Interviewer: What surface of the target does the binder cover?

Designer: Mostly a stretch of loops, rich in aromatic side chains, on a putative F-box/LRR protein from Medicago truncatula. The binder is a 67-residue minibinder with two helices. Every structure and outcome here is a prediction, with no measured affinity behind it.

Interviewer: The target sequence is: MEKICRKAVELSCGHLEVIDIERFCTNDLLKCIADNGSHLLCMRLVNCWGMTNKGFSEALRKLPLLEKVDISHSYLTEVSLEALGRSCPLLKSLKFSVGWFASRESDKMAFVIAETMPGLCHLDMKGHKLSELRVLAIIDKCPLLESLDISVCLSLYEDEDLHKSCIDKINDLQLTYCYTYKPMRQLI

The binder starts as: HRRRLLRLADEKYERAEEASDEFYEAKDKVEEDDSPENWRRLDEKRDELEERFQEFMQVLRLLLASQ

Predicted starting complex, target first:
């Protein structure tokens, strides 16, 4: 799959506008995409574990026209998000969900999105444990945001609705909540 | 019973959190040193995390079915 994808990218002669890769993207393939895909508008690299933040960031410097990026389940961090926000000023849609335990830096990731992606229209951060303050900061700093997919903590022993205030602040924003598990004991 | 499942879910969740910490530590190592050994260790920690998470999800599904 990787070798076939590499050849197709090289044969595109710079006309490639969309790429969709599941599982097999590596730093080497990223470099190939960047060298040959300067006109890319949409890039999906889902469940791709062979990329580093450094390799992703280096590739993005050659991909300034990106409007839609999905790097869900690929375990890139705030370093990659900062590079994305600074290298891709036309970005409208970001999917960055995780299906496993999120990085401990989830609030840092939200901060980077708020500071570097003001033109964002669609954000998917399902699976990340975000504080209410960071969610509100994203909504405030991204005035064009039309949809936001996030997770909230639900204690199996308590039922708190701490996120209703986010809904009341933005009339045109479509919020989707995904509840995450919160263990009874946080000190153990 | 349900009380036992709740305690088991907390235990499996804690094991999965520990595996998650180790996975991100291995990820940091790959960022520092892009070597075959560090990539192999990252693959091992990913597999361990997936196993611990599936064990947790199995208990969670039993809890949900018991309602």
């Amino acid at each position: 799959m990787e070798k076939i994808c590499r050849k197709a990218v090289e044969l595109s002669c710079g006309h490639l506008e969309v790429i969709d890769i599941e599982r097999f993207c590596t730093n080497d393939l990223l470099k190939c995409i960047a060298d040959n895909g300067s006109h890319l508008l949409c890039m999906r690299l889902v469940n791709c574990w062979g990329m580093t933040n450094k390799g992703f960031s280096e590739a993005l410097r050659k991909l300034p026209l990106l409007e839609k990026v999905d790097i869900s389940h690929s375990y890139l961090t705030e370093v990659s998000l900062e590079a994305l926000g600074r290298s891709c000023p036309l970005l409208k849609s970001l999917k960055f969900s995780v299906g496993w335990f999120a990085s401990r830096e989830s609030d840092k990731m939200a901060f980077v999105i708020a500071e570097t992606m003001p033109g964002l229209c669609h954000l998917d951060m399902k699976g990340h444990k975000l504080s209410e303050l960071r969610v509100l900061a994203i909504i405030d700093k991204c005035p064009l945001l039309e949809s936001l997919d996030i997770s909230v903590c639900l204690s199996l022993y308590e039922d708190e609705d701490l996120h209703k205030s986010c809904i009341d602040k933005i009339n045109d924003l479509q919020l989707t909540y995904c509840y995450t598990y919160k263990p009874m004991r946080q000190l153990i | 019973h349900r009380r036992r499942l709740l305690r088991l879910a907390d235990e499996k969740y804690e094991r999965a959190e520990e595996a998650s910490d180790e996975f991100y530590e291995a990820k940091d190592k790959v960022e520092e040193d892009d070597s075959p050994e560090n990539w192999r260790r990252l693959d091992e920690k990913r597999d361990e995390l997936e196993e611990r998470f599936q064990e947790f999800m199995q208990v969670l599904r039993l809890l949900l079915a018991s309602q």

What happens with A16F and R46E, one replacement in each helix?

Designer: Predicted binding is much weaker. In the parent sequence, Ala16 rests against target Phe101 and Arg46 against target Trp49. The mutant cannot be placed reliably, so its contacts are unknown. Crowding at 16 or the charge reversal at 46 could be responsible.

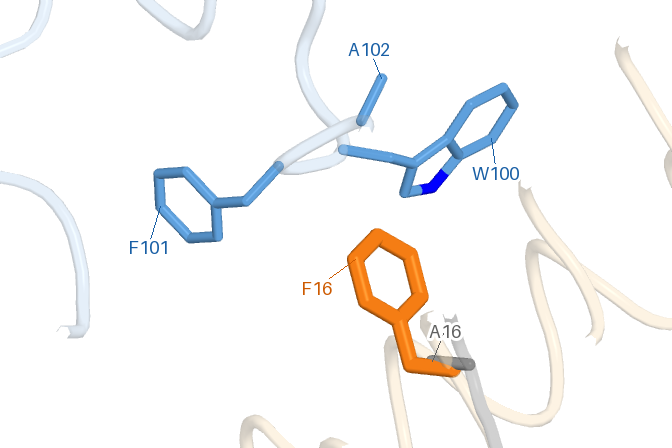
A16F near target Trp100, Phe101 and Ala102, with the old side chain gray, the new one orange and target residues blue. In every panel, a dashed line is a polar contact in that particular model; the text goes by what most predictions agree on, which may be fewer bonds.

Interviewer: What about A9S, V30R and E31D in the first helix?

Designer: They are predicted to destabilize the complex, and the binding geometry becomes uncertain. Binder Ala9 and Val30 only graze the target, but Glu31 hydrogen-bonds to the backbone of target Asn53 and Lys54 and to the Asn53 side chain. The shorter aspartate may not reach, though the other replacements could also contribute.

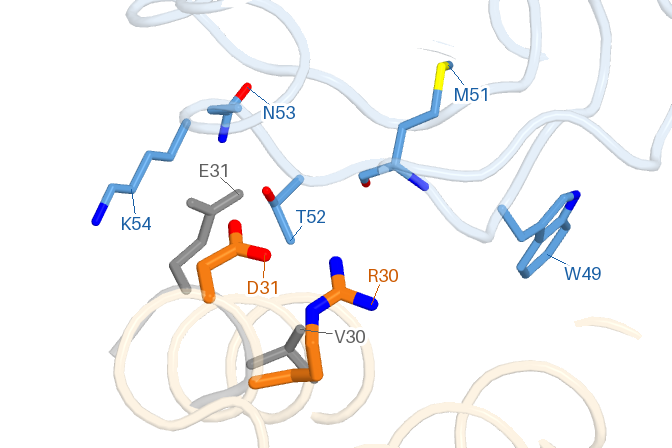
E31D and V30R, overlaid on the parent's pose, near target Trp49, Thr52, Asn53 and Lys54.

Interviewer: And D10E with E31K?

Designer: Predicted binding is far weaker, with no dependable pose. Binder Asp10 hydrogen-bonds to target Tyr181, which a longer side chain might disturb. At binder position 31, lysine cannot accept hydrogen bonds as glutamate does, and it brings positive charge toward target Lys54.

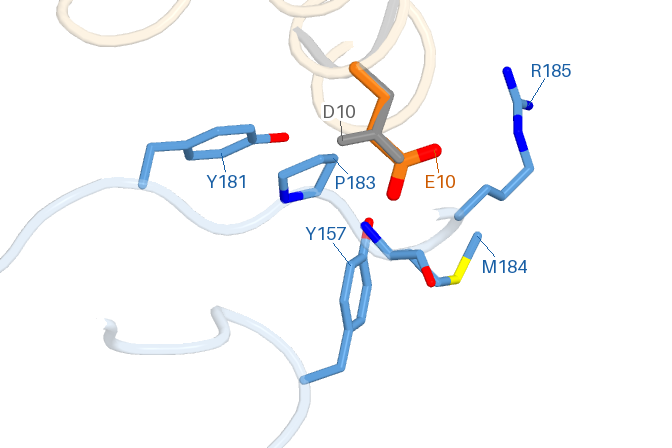
D10E, overlaid on the parent's pose, near target Tyr181, Pro183 and Arg185.

Interviewer: How do E31R, F53K and L60F fare together?

Designer: They are predicted to destabilize the complex severely. Besides reversing the charge at 31, they replace binder Phe53, which lies against target Trp100 and Phe101, with a charged chain. Binder Leu60 only brushes target Tyr181. With the mutant's placement unresolved, I can't divide the blame.

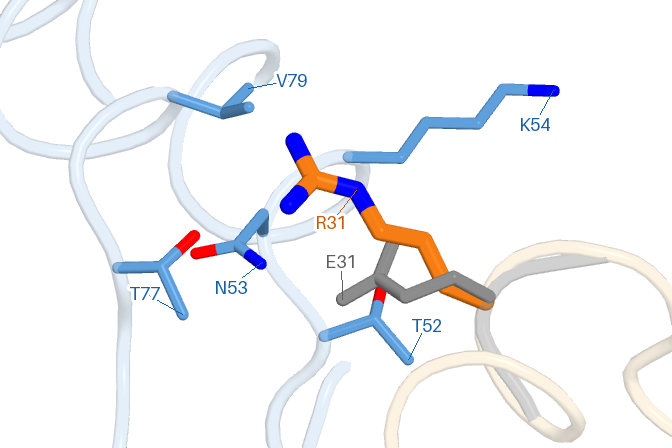
E31R, overlaid on the parent's pose, near target Thr52, Asn53 and Lys54.

Interviewer: What does Y13I do alone?

Designer: Predicted binding is weaker. Binder Tyr13 touches target Phe101, Tyr181 and Pro183 and hydrogen-bonds to target Lys129. The mutant's contacts are uncertain, but isoleucine has neither the ring nor the hydroxyl, so it probably cannot span that patch.

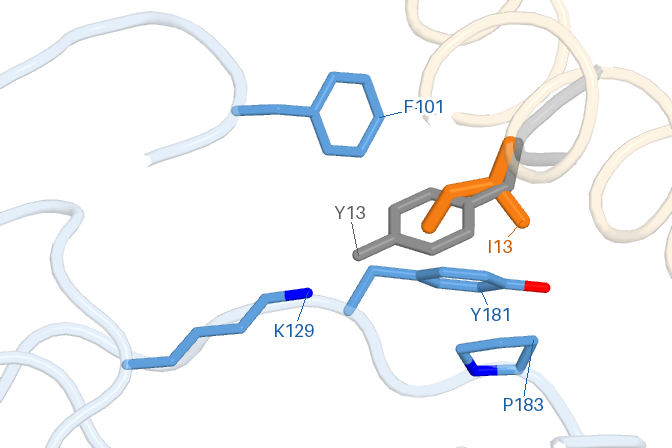
Y13I, overlaid on the parent's pose, near target Phe101, Lys129, Tyr181 and Pro183.

Interviewer: Take S20L with E31S.

Designer: This pair is predicted to destabilize the complex greatly, leaving no trustworthy pose. Binder Ser20 sits against target Phe101, where leucine needs more room. Serine at 31 is probably too short for the hydrogen bonds to target Asn53 and Lys54.

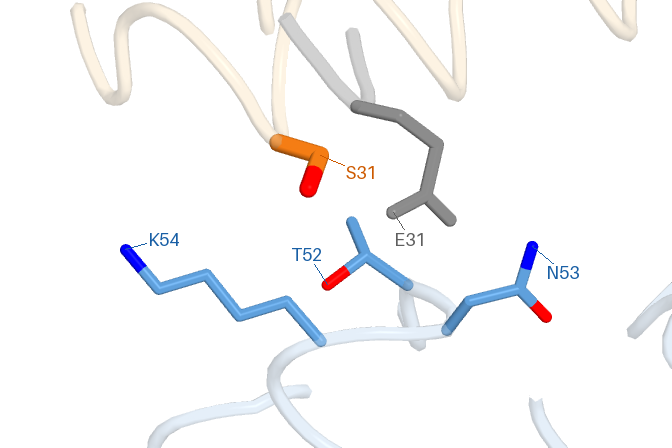
E31S near target Thr52, Asn53 and Lys54.

Interviewer: And E14V, F23I and E31V?

Designer: Predicted binding is much weaker, and the placement is again unclear. Binder Glu14 hardly meets target Arg185, but Phe23 lies against target Trp49 and Tyr75. The mutant gives up that ring and the Glu31 carboxylate, and all its new side chains are beta-branched, which helices tend to disfavor.

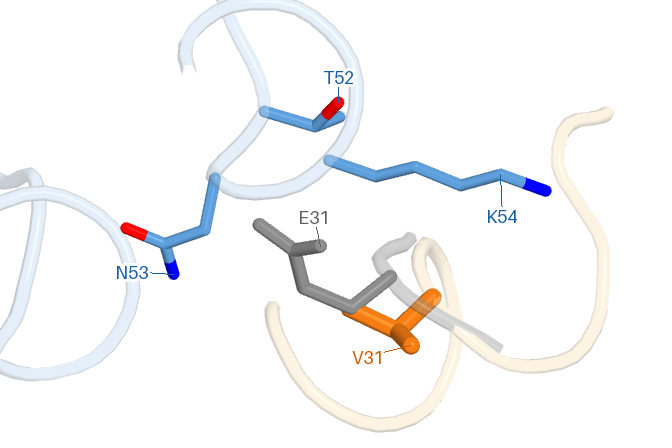
E31V, overlaid on the parent's pose, near target Thr52, Asn53 and Lys54.

Interviewer: What comes of L6R and K27R in the first helix?

Designer: They are predicted to stabilize the complex. Binder Leu6 touches target Tyr157, whereas Arg6 lies along target Tyr181 and Met184 and hydrogen-bonds to Tyr181 and the Lys182 backbone. Binder Arg27 stays against target Tyr75, trading lysine's hydrogen bond to the target's Met51 backbone for one to the Tyr75 backbone. Arginine's reach and broad donor group may help at either site. Both replacements enter the parent sequence.

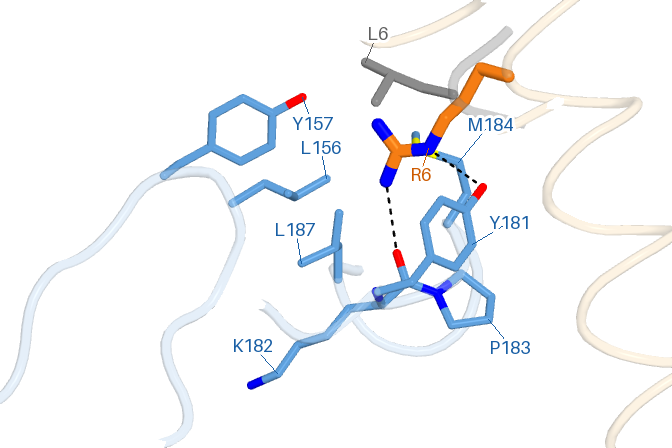
L6R near target Tyr157, Tyr181, Lys182 and Met184.

Interviewer: What about W39F in the second helix?

Designer: Predicted binding is stronger, and this mutant becomes the parent sequence. Binder Trp39 covers target Gly50, Met51 and Thr52, while Phe39 covers Trp49, Gly50 and Thr52. Binder Arg27 gains a salt bridge to target Glu105, and Leu42 meets target Tyr75. The smaller ring may let the binder settle differently, although parts of the first helix lose touch with target Phe101.

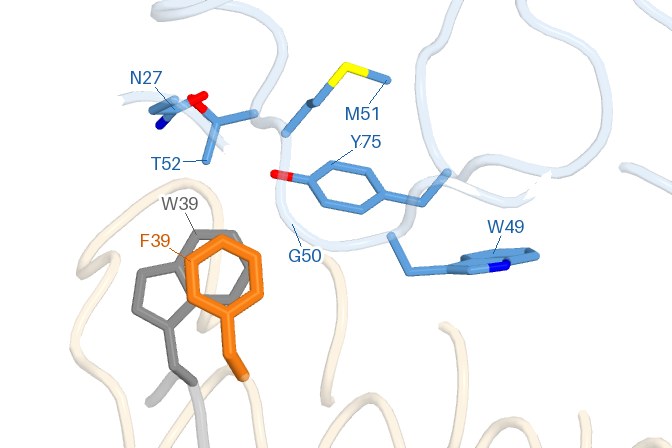
W39F near target Trp49, Gly50, Met51 and Thr52.

Interviewer: How does the combination of H1S, S20L and Y24E do?

Designer: It is predicted to destabilize the complex. Binder position 1 has no lasting contact either way. Glu24 forms a salt bridge with target Arg104 but loses tyrosine's hydrogen bond to the target's Ala102 backbone. Binder Leu20 merely leans on Arg104, where serine makes a hydrogen bond. The lost polar contacts may outweigh the new charge pair.

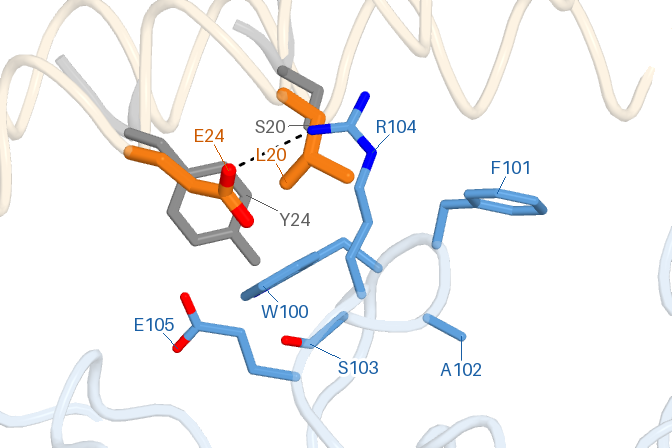
Y24E and S20L near target Ala102, Arg104 and Glu105.

Interviewer: And F53R by itself?

Designer: Predicted binding is weaker. Binder Phe53 lies against target Trp100. Arginine keeps that contact, hydrogen-bonds to the Trp100 backbone and reaches target Phe101, but binder Arg27 and Leu42 leave target Tyr75, and Phe39 leaves target Trp49. Accommodating a long, charged chain here may cost packing elsewhere.

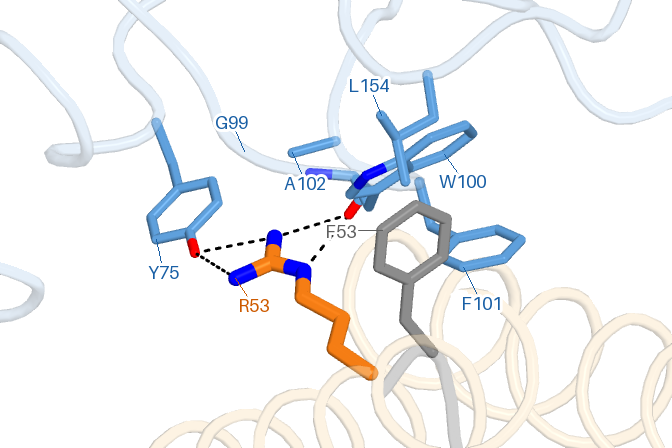
F53R near target Tyr75, Trp100 and Phe101.

Interviewer: What happens with D21W, R27V and R46F?

Designer: A large destabilization of the complex is predicted, with no reliable pose. These replacements remove the charges that pair binder Asp21 with target Arg104 and binder Arg27 with target Glu105, and they alter the residue beside target Trp49. Hydrophobic side chains probably cannot make up for those salt bridges.

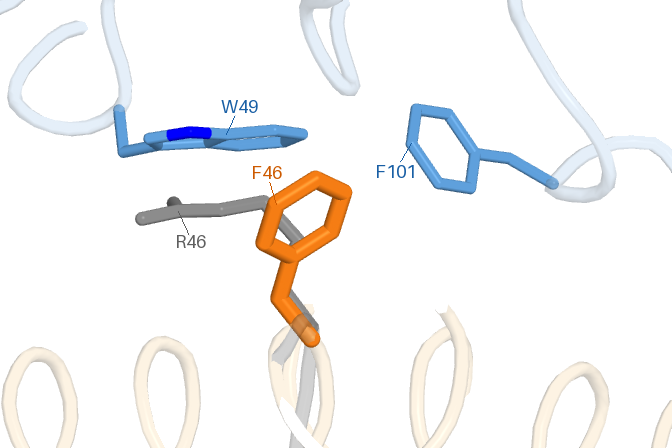
R46F near target Trp49 and Phe101.

Interviewer: What about L49Y and M57A in the second helix?

Designer: Predicted binding is essentially unchanged. Binder Leu49 touches target Phe101, and tyrosine adds contact with target Trp100 to no evident benefit. Position 57 stays off the interface. The parent sequence keeps its leucine and methionine.

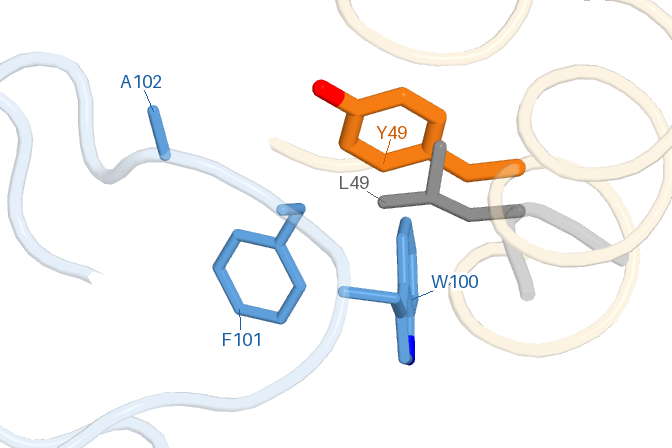
L49Y near target Trp100, Phe101 and Ala102.

Interviewer: How does V30K fare?

Designer: Predicted binding is far weaker. Binder Val30 just grazes target Thr52, while lysine hydrogen-bonds to the target's Trp49 backbone. Binder Ser20 and Tyr24 lose contacts with target Arg104, and Tyr13 and Ala16 regain target Phe101. The longer chain may shift the helix, but these contacts don't explain so large a drop.

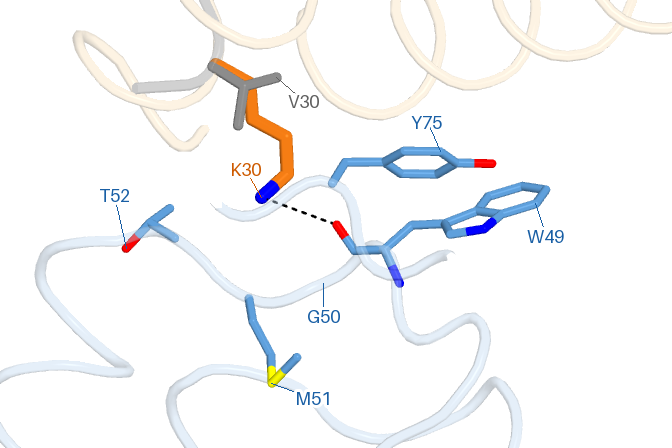
V30K near target Trp49, Gly50 and Thr52.

Interviewer: And H1S, S20Y and Y24E?

Designer: This mutant is predicted to stabilize the complex. Where binder Ser20 simply hydrogen-bonds to target Arg104, Tyr20 lies against that residue and hydrogen-bonds to its backbone and to target Glu105. Binder Glu24 trades the Ala102 backbone bond for a salt bridge with Arg104, despite the like charge of Glu105 nearby. Ser1 stays clear of the target.

The earlier H1S, S20L, Y24E mutant differs only at 20, so tyrosine outperforms leucine in this setting, probably by combining packing with hydrogen bonding. All three replacements join the parent sequence.

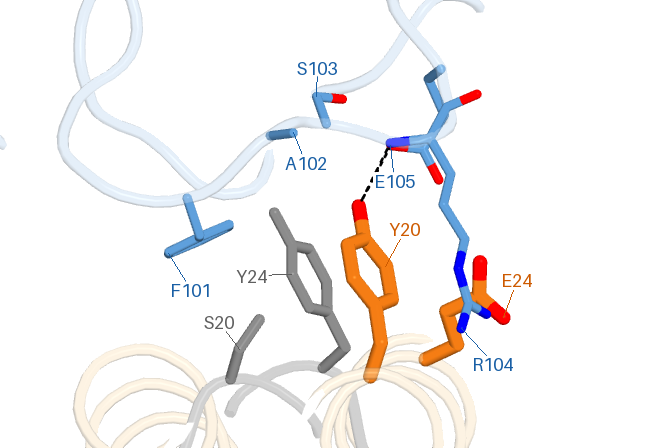
Y24E and S20Y near target Ala102, Arg104 and Glu105.

Interviewer: What does L49Y do alongside F53N?

Designer: The predicted stability of the complex hardly moves, so the parent sequence stays. Binder Tyr49 touches target Phe101 as leucine does. Binder Asn53 only skims target Trp100, giving up phenylalanine's packing against Trp100 and Phe101. That ring seems dispensable here, at least with tyrosine at 49.

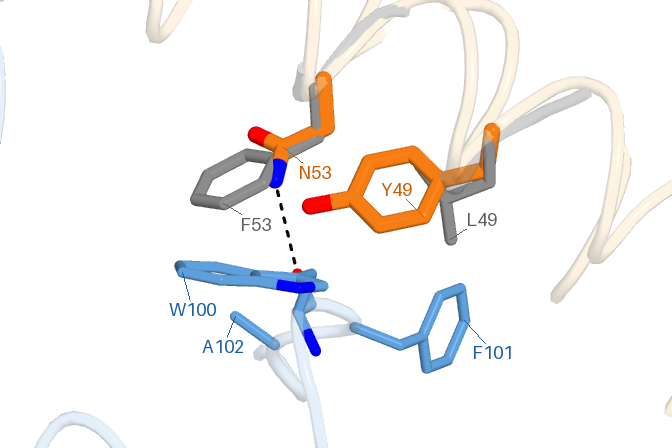
L49Y and F53N near target Trp100 and Phe101, with the parent overlaid on the mutant's pose.

Interviewer: And R46K with L62K?

Designer: Predicted binding is weaker. Binder Arg46 lies against target Trp49 and Tyr75 and hydrogen-bonds to Tyr75, while lysine keeps only the Trp49 contact. Binder Phe39 also loses target Met51 and Thr52. Since position 62 makes no stable contact, the loss of arginine's flat guanidinium is the likelier cause, though it isn't isolated.

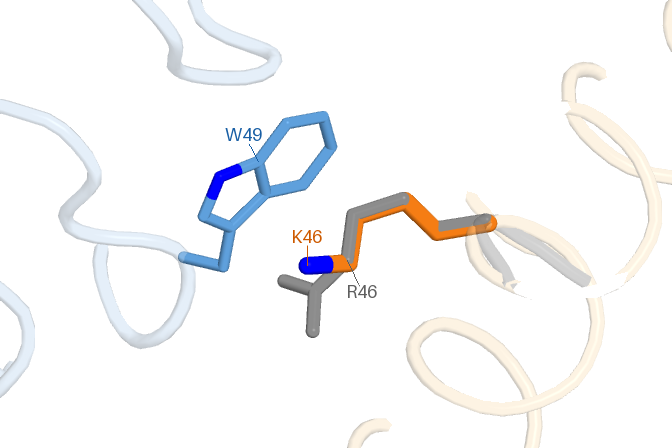
R46K near target Trp49, with the parent overlaid on the mutant's pose.

Interviewer: Which design comes out best overall?

Designer: The one carrying H1S, L6R, S20Y, Y24E, K27R and W39F. Its predicted binding is much stronger than the start's, and its interface is modelled with confidence.

Its sequence is: SRRRLRRLADEKYERAEEAYDEFEEARDKVEEDDSPENFRRLDEKRDELEERFQEFMQVLRLLLASQ

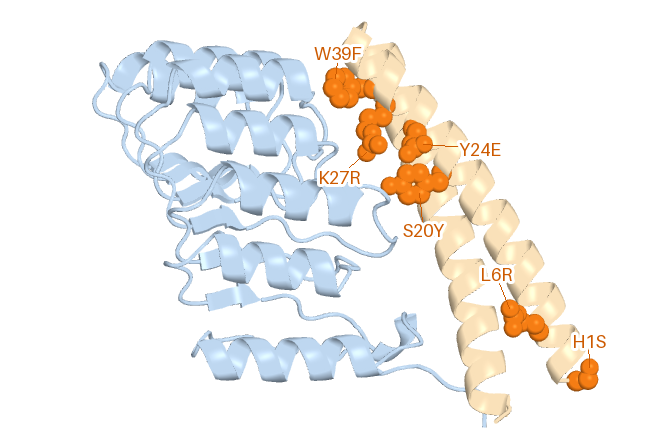
The final complex, with the target pale blue, the binder pale orange and side chains that differ from the start as orange spheres.

Interviewer: So what does this target want from a binder?

Designer: The predictions favor acidic residues at binder positions 17, 21 and 24 around target Arg104, with tyrosine at 20 reaching both Arg104 and Glu105, and arginine at 27 pairing with Glu105. They also favor keeping binder Glu31 against target Asn53 and Lys54. Every mutant lacking it has weaker predicted binding, though each carries other replacements too.

Over the target's Trp49 to Thr52 loop, they favor phenylalanine over tryptophan at binder position 39, with binder Phe23, Leu42, Asp43 and Arg46 gathered around target Tyr75. Binder positions 49 and 53 face target Trp100 and Phe101 and tolerate some uncharged alternatives. Binder Arg6 and Tyr13 lack steady contacts in the final model, so their roles are less certain.

The predictions argue against lysine at binder position 30, arginine at 53, isoleucine at 13, and trading the salt bridges for hydrophobic side chains. A new hydrogen bond can still accompany weaker predicted binding when contacts elsewhere are lost.